Variants of a nanobody designed against a bacterial class II aldolase/adducin family protein

The starting design was a 116-residue nanobody modelled against a bacterial class II aldolase/adducin family protein. It sat on a surface made mostly of loops, using all three complementarity-determining regions (CDRs) and part of its framework. All structures and binding changes described here were computed predictions, not measurements.

Target sequence: MIDEGYIKFDSHWRQTGPLDNAEIESLNRWRRPLYDAGLIGHYEEHGIGFGNLSVRTAAQRQFIISGSQTGHLPDLGAEHYALVEDYDIDRNRVYSIGAREASSESMTHAAIYELDPEIGAVVHVHSEELWAGLKGSAATTDAEVAFGTPEMAQEFRRLFKETDFQKTGMAVMAGHDSGLVSTGSNLQEAAERILAIDAKFKR

Starting nanobody sequence: QLQLVESGGGLVQAGGSMRLSCAASGSSSTTVSGWHRQAPGKQRELVAAISGDVINYDDSVKGRFTISRDNTKNTVYLQMNSLKVEDTAVYYCARARRRRRQKTYWGQGTQVTVSS

Co-folded model of the target and the binder:
Amino acid sequence: MIDEGYIKFDSHWRQTGPLDNAEIESLNRWRRPLYDAGLIGHYEEHGIGFGNLSVRTAAQRQFIISGSQTGHLPDLGAEHYALVEDYDIDRNRVYSIGAREASSESMTHAAIYELDPEIGAVVHVHSEELWAGLKGSAATTDAEVAFGTPEMAQEFRRLFKETDFQKTGMAVMAGHDSGLVSTGSNLQEAAERILAIDAKFKR
Amino acid sequence: QLQLVESGGGLVQAGGSMRLSCAASGSSSTTVSGWHRQAPGKQRELVAAISGDVINYDDSVKGRFTISRDNTKNTVYLQMNSLKVEDTAVYYCARARRRRRQKTYWGQGTQVTVSS
């Protein structure tokens, strides 16, 4: 059993069949290198999964995100993704469809998408080395703020206004052990940024 | 070298409570901590795990056991309530970190015996 954390938002999930394969192709293309690098995965002995990624769709306020409890799978099918159709940060709500419930971190992805319509992809990874090495030098959230909360949405708004987060597309989540975010106009940009940084720390 | 020391085990009557502690010492920070148990003749199984604000419980202990941590003492606790005879086992604390590959560190174990 793999658990990536309790859902802390009001989840309005309408269970459907899988999304279309065409809609998740780019997600799978870029998820696999992140998984192979250990940035998305799970702690096998402890049954805790980590990491997720999303891509904005053509429809306003919509994005496709990896589903809950998928970190142990090296490859995902369309049944492992959810479409977030809408969200309400102030009411702490996420509306989704798919064969799998959306990631427990969907509210954080939503908050990031609200910052800038040019953000087309969000990649959330875990790395002890990157987290420790970049905390304080990269844009960094307050250590008292937990993942998946309305307070985390406020922190990303602060980072966007008060740090270089908008320019760099990188943030360290100090209140979410080993957690980092990379954003981009598309999945390639977001994923390649974090993979390149990771390769430097592994040298 | 990371070292894990369990304490708090012993004999307890069914329906009773017990708290296990796992203190860590040494030169390592770890991302995830947990408790496993092994009953005689059985394989070791996960009981509970904690990583930051993420917690995972085995279904057999949900609602009865609580994992928690004290970062200032580098100690992880397992509060066990409403104990049952089938909870009898050696309880091991475990910690994991991931650098290039995942590594799990284990304590020596502490016996918990639940009598009817």
């Amino acid at each position: 059993m793999i658990d990536e954390g309790y859902i802390k938002f009001d989840s309005h999930w309408r269970q459907t069949g899988p999304l279309d394969n065409a809609e998740i192709e780019s997600l799978n293309r870029w998820r696999r290198p992140l998984y192979d690098a250990g940035l998305i995965g799970h702690y096998e002995e402890h049954g805790i999964g980590f990491g997720n990624l999303s891509v904005r769709t053509a429809a306003q306020r919509q994005f496709i995100i990896s589903g809950s409890q998928t970190g142990h799978l090296p490859d995902l099918g369309a049944e492992h993704y959810a479409l977030v159709e809408d969200y309400d940060i102030d009411r702490n709500r996420v509306y989704s469809i798919g064969a799998r419930e959306a990631s427990s971190e969907s509210m954080t992805h939503a908050a990031i998408y609200e910052l800038d319509p040019e953000i087309g992809a969000v990649v959330h990874v875990h790395s002890e080395e990157l987290w420790a090495g970049l905390k304080g030098s990269a844009a960094t959230t307050d250590a008292e703020v937990a993942f998946g909360t309305p307070e985390m949405a406020q922190e990303f708004r602060r980072l966007f206004k008060e740090t270089d987060f908008q320019k760099t597309g990188m943030a360290v989540m100090a209140g979410h052990d080993s957690g980092l975010v990379s954003t981009g106009s598309n999945l390639q940009e977001a994923a390649e940024r974090i993979l390149a940084i990771d390769a430097k720390f592994k040298r | 070298q990371l070292q894990l020391v369990e304490s708090g085990g012993g004999l307890v009557q069914a329906g009773g409570s017990m708290r296990l502690s796992c203190a860590a010492s040494g030169s390592s920070s770890t991302t995830v901590s947990g408790w496993h148990r092994q009953a005689p003749g059985k394989q070791r199984e996960l009981v509970a795990a904690i990583s930051g604000d993420v917690i995972n419980y085995d279904d057999s202990v949900k609602g009865r056991f609580t994992i928690s941590r004290d970062n200032t003492k580098n100690t992880v606790y397992l509060q066990m309530n409403s104990l049952k005879v089938e909870d009898t086992a050696v309880y091991y604390c475990a910690r994991a970190r991931r650098r290039r590959r995942q590594k799990t560190y284990w304590g020596q174990g502490t016996q918990v015996t639940v009598s009817s």

Residues are numbered sequentially along each chain. CDR1 lay against target Tyr43, His46 and Glu128, while CDR2 reached from target His46 and Ile48 to Lys8 and Phe147. CDR3 met target Tyr43, Phe50 and Glu128, and the framework covered target Glu45 and His46. Each step was compared with the parent, meaning the best design up to that point.

In step 1, A49W and R98Y produced much looser predicted binding than the parent. Binder Ala49 in CDR2 had rested against target His46, and Arg98 in CDR3 had lain on target Phe50 while hydrogen bonding to the target backbone at Gly38 and His126. The variant could not be placed reliably. Crowding by tryptophan and loss of the arginine's hydrogen bonds were both plausible causes.

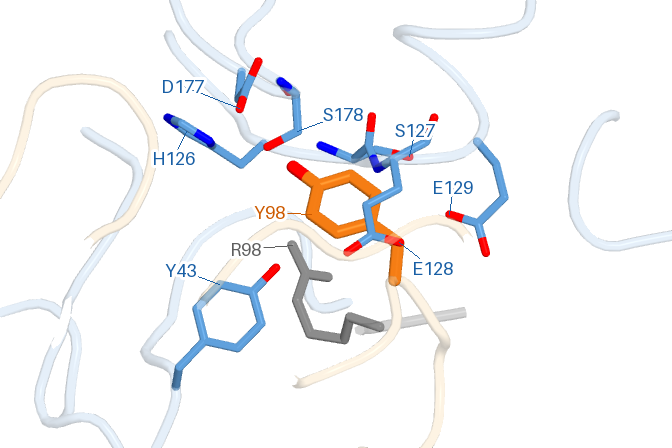
R98Y is shown with the variant overlaid on the parent's pose, the old side chain in gray, the new one in orange, and target residues including Tyr43, His126 and Glu128 in blue. Each close-up shows one of several predicted models, with close polar atoms joined by dashes; the text goes by what most predictions agree on, which may be fewer bonds.

Step 2 combined T31A, A49S and A96V, and the prediction placed it far below the parent. Binder Thr31 had hydrogen bonded to target Tyr43 and touched Glu128, while binder Ala49 and Ala96 had met target His46 and Tyr43, respectively. No dependable pose emerged. Removing the threonine hydroxyl or enlarging either alanine could have disturbed this patch, but the effects could not be separated.

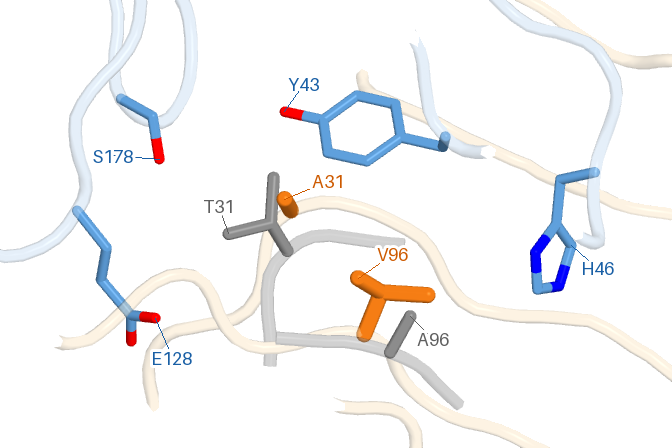
T31A and A96V are shown with target Tyr43, His46 and Glu128.

In step 3, V54R with A96N left predicted binding about unchanged, and the parent was retained. Binder Val54 had touched target Glu4, Gly5 and Phe147. Arginine exchanged the Gly5 contact for target Ile48 and hydrogen bonded to the backbone of target Gly49. Binder Asn96 stayed on target Tyr43 and added a hydrogen bond to His46, and the binder's unchanged Arg99 reached target Tyr43 and Phe50. The added contacts brought no net benefit, perhaps because burying polar groups also costs them their interactions with water.

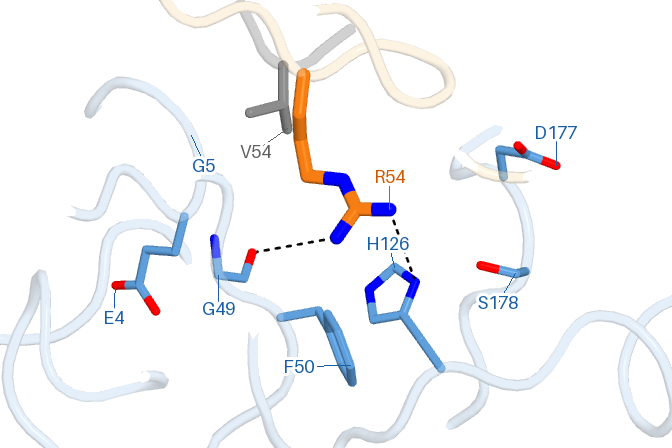
V54R is shown with target residues including Glu4, Gly5 and Gly49.

The T31F and D53L replacements of step 4 hurt predicted binding badly. Phenylalanine lacked the hydroxyl that binder Thr31 had offered target Tyr43, and leucine could not reproduce the salt bridge between binder Asp53 and target Lys8. Both thus put a hydrophobic side chain where there had been a polar partner, although without a reliable pose this explanation remained an inference.

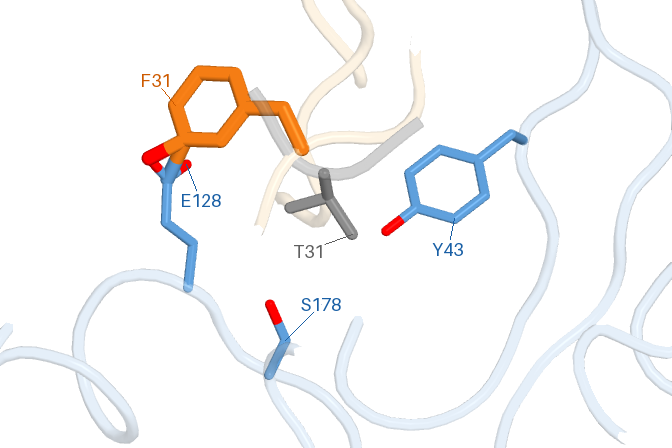
T31F is shown with target Tyr43, Glu128 and Ser178.

Under R98M and R99V in step 5, predicted affinity went up, and both were carried forward. Binder Met98 gave up the arginine's hydrogen bonds to the target backbone and lay against target Tyr43 and Phe50. Binder Arg99 had only grazed target Glu129 and Lys202, whereas valine settled against Glu129. A flexible, nonpolar methionine may suit these aromatic rings, though either replacement could have supplied the gain.

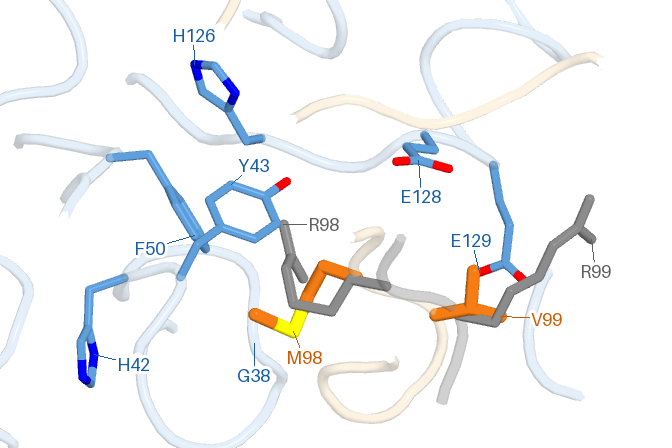
R98M and R99V are shown with target residues including Tyr43, Phe50 and Glu129.

The predicted effect of G34A and R97K in step 6 was to weaken binding greatly. Binder Ala34 made fuller contact with target His46 than glycine had. Binder Lys97 still touched target Glu128 but lost the arginine's salt bridge, and binder Thr104 came away from target Glu45. Positive charge alone did not preserve the bridge, which may depend on the reach and forked shape of arginine. The added methyl at position 34 could also have contributed to the decline.

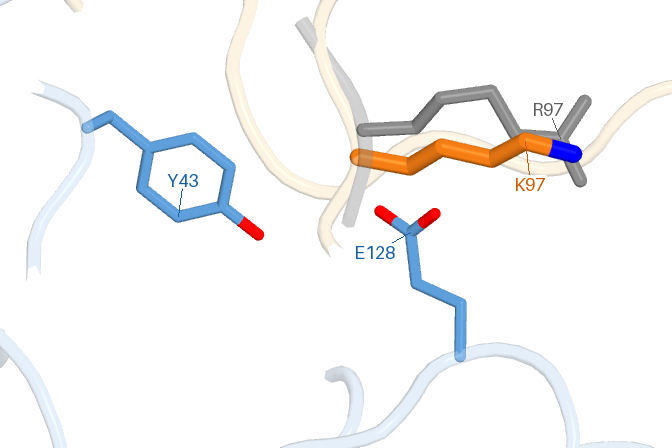
R97K is shown with target Tyr43 and Glu128.

In step 7, V32A, S51A and G52N produced tighter modelled binding, and the variant became the parent. Binder Gly52 had scarcely reached target Asp177, but asparagine lay against both His176 and Asp177 and hydrogen bonded to the latter's backbone. Binder Ala32 kept target Tyr43 and released His46. Binder Ala51 fitted against target Tyr43 and Ile48, where serine had made only marginal contact with Glu4 and Ile48. The combination seemed to pair small nonpolar groups near the tyrosine with a new polar anchor on another loop.

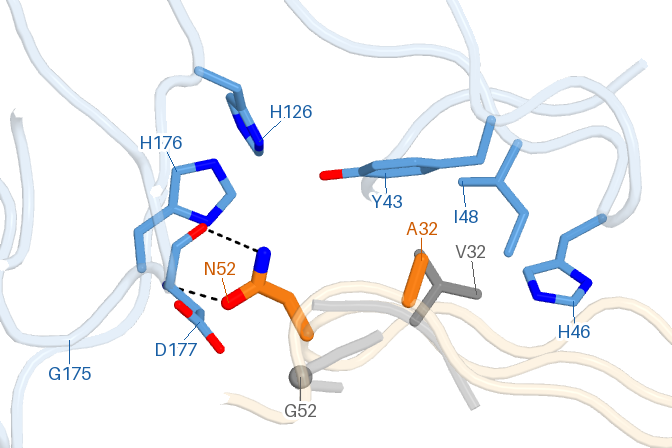
G52N and V32A are shown with target residues including Tyr43, His46, His176 and Asp177.

Step 8 introduced T30R and I55T, which ranked above the parent in predicted binding and were kept. Binder Thr30 had only brushed target Asp177, whereas the longer, positively charged arginine lay against it and formed a salt bridge. Binder Ile55 had lacked a consistent partner, but threonine hydrogen bonded to target Tyr6 through both backbone and side chain. Either new polar interaction could have accounted for the improvement.

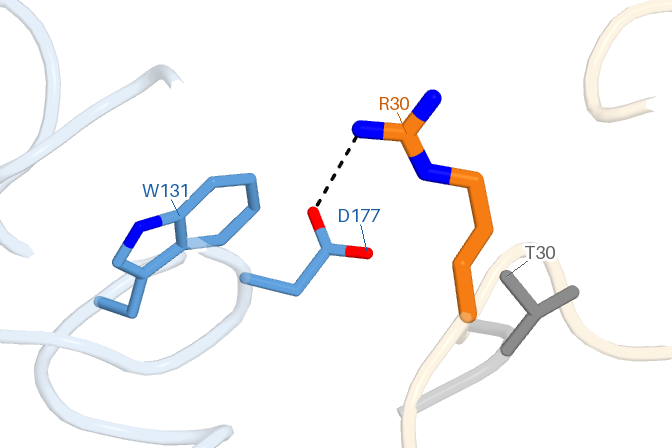
T30R is shown with target Trp131 and Asp177.

In step 9, T31L with M98Y weakened predicted binding. In this parent, binder Thr31 hydrogen bonded to target Glu128. Leucine hardly met that residue, and binder Ser29 lost its hydrogen bond to it as well. Binder Tyr98 touched target Gly38 and Phe50 but lacked the methionine's contact with target Tyr43 and its main-chain hydrogen bond to Glu128. The loss of polar contacts around the glutamate was a likely cause, though it could not be assigned to one replacement.

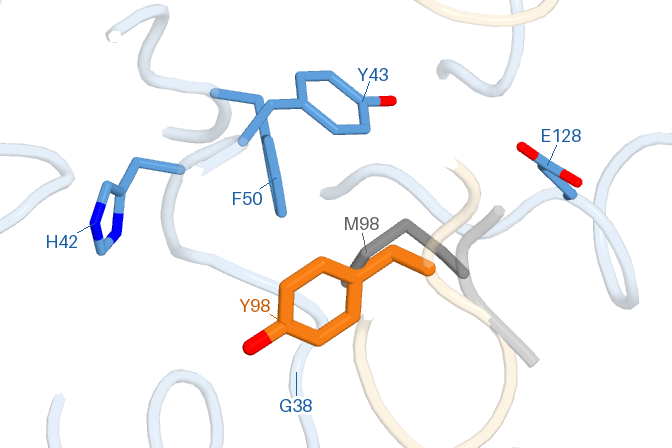
M98Y is shown with target residues including Gly38, Tyr43, Phe50 and Glu128.

The R30H, G34H and A49Q replacements of step 10 hurt modelled binding severely. Binder Arg30 had paired with target Asp177, while binder Gly34 had been at the edge of contact with target His46 and Ala49 had rested on it. The variant's placement was uncertain. Histidine, shorter and mostly uncharged, would probably not sustain the salt bridge, and the larger side chains at 34 and 49 may have crowded the target loop.

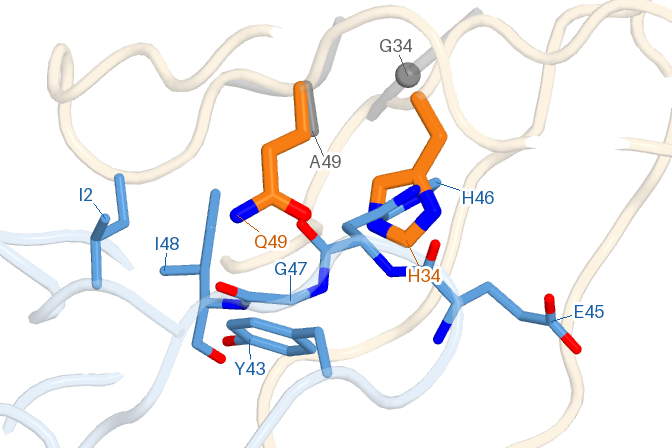
A49Q and G34H are shown overlaid on the parent's pose, with target residues including Glu45, His46 and Ile48.

Under S33H and A49Y in step 11, expected affinity fell sharply. Binder His33 lost the serine's faint contact with target His46, while binder Tyr49 touched target His46 and Ile48, and the nanobody shifted. Binder Arg97 and Val99 gained bonds to target Glu44 and His42, respectively, but binder Ser29, Arg30 and His36 lost their interactions with target Glu128, Asp177 and Glu45. One reading was that the tyrosine could be accommodated only by displacing the nanobody from its other anchors.

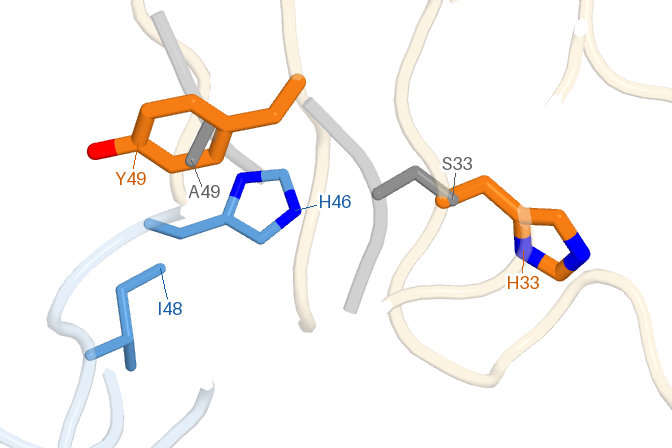
A49Y and S33H are shown with target His46 and Ile48.

The computed effect of S28T and V99Q in step 12 was to strengthen binding, and both were carried forward. Neither serine nor threonine at binder position 28 made lasting contact with the target, and binder Gln99 rested against target Glu129 as valine had. The contacts did not explain the gain.

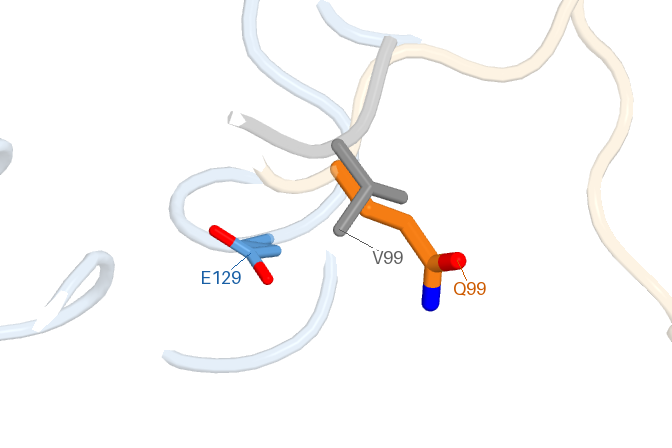
V99Q is shown with target Glu129.

In step 13, A49F and Q99R produced far looser predicted binding than the parent. Binder Ala49 and Gln99 had met target His46 and Glu129, respectively, and the variant had no trustworthy pose. Because arginine at 99 had been compatible with the starting interface, suspicion fell more on the bulky ring at 49, although that replacement was not tested alone.

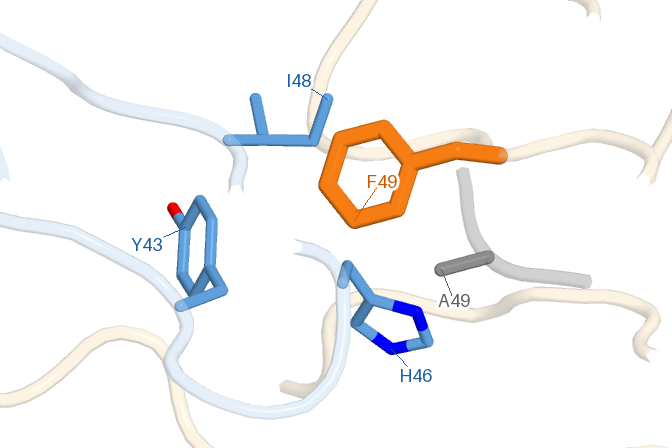
A49F is shown with target Tyr43, His46 and Ile48.

Step 14 paired R30K with R100H, and the prediction placed it below the parent. Binder Lys30 did not keep the salt bridge to target Asp177, and its backbone instead hydrogen bonded to target Glu128. Binder Arg97 lost its own salt bridge to that glutamate. Binder position 100 was peripheral both before and after, so the lost charge pairs seemed the likelier explanation.

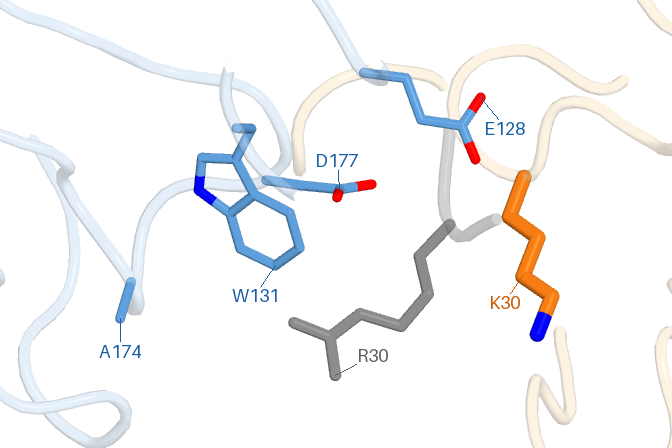
R30K is shown with target residues including Glu128 and Asp177.

In step 15, R30W with V54L greatly weakened predicted binding. Binder Trp30 only skimmed target Asp177 and had no charge to pair with it. Binder Val54 had contacted target Glu4, Gly5 and Ile48, whereas leucine met Gly5, Tyr6 and Phe147. Binder Ser29, His36 and Asn56 also lost contacts with target Glu128, His46 and Ile2, respectively. The missing salt bridge and the altered CDR2 packing may both have unsettled the interface.

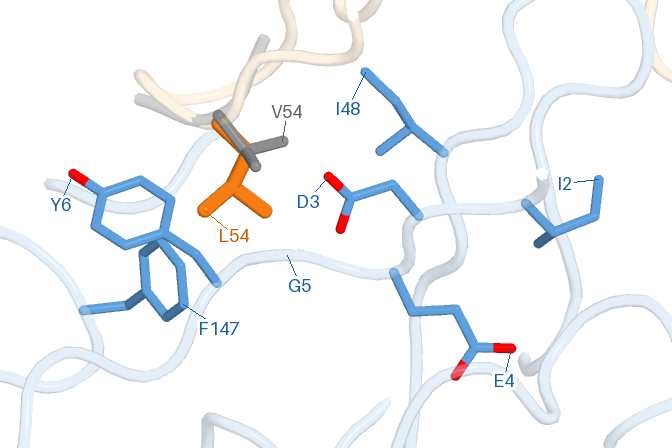
V54L is shown with target residues including Glu4, Gly5, Tyr6, Ile48 and Phe147.

The best design overall was that of step 12, which differed from the start by S28T, T30R, V32A, S51A, G52N, I55T, R98M and R99Q. It ranked far above the start in predicted binding, and its interface was modelled with confidence.

Final nanobody sequence: QLQLVESGGGLVQAGGSMRLSCAASGSTSRTASGWHRQAPGKQRELVAAIANDVTNYDDSVKGRFTISRDNTKNTVYLQMNSLKVEDTAVYYCARARMQRRQKTYWGQGTQVTVSS

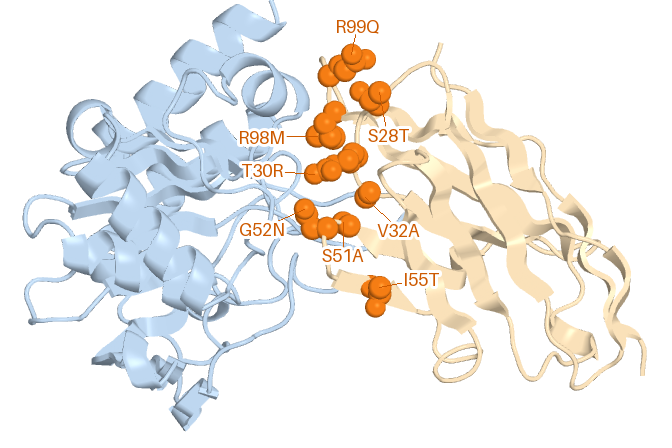
The whole final complex is shown with the target in pale blue, the binder in pale orange, and the side chains that differ from the start as orange spheres.

Taken together, the predictions favored compact nonpolar side chains against the target loop bearing Tyr43, His46 and Ile48. Alanines at binder positions 32, 49, 51 and 96 filled this role, with Met98 lying across target Tyr43 and Phe50. Binder Asn56 and Gln102 hydrogen bonded to the loop's backbone, Val54 touched target Ile48, Glu4 and Gly5, and binder His36, Leu46, Thr104 and Trp106 covered target Glu45 and His46. Around this patch, the predictions favored matched polar partners: binder Arg30 and framework Arg69 for target Asp177, binder Asn52 for target His176 and Asp177, binder Ser29, Thr31 and Arg97 for target Glu128, and binder Asp53 for target Lys8. An uncharged residue at binder position 99, beside target Glu129, also accompanied gains.

The predictions disfavored every variant that replaced binder Ala49, enlarged Gly34, made Thr31 or Asp53 nonpolar, or exchanged Arg30 or Arg97, even for lysine. Because replacements always came in combination, these preferences were inferences, best supported at positions 30, 31 and 49, where several different side chains pointed the same way.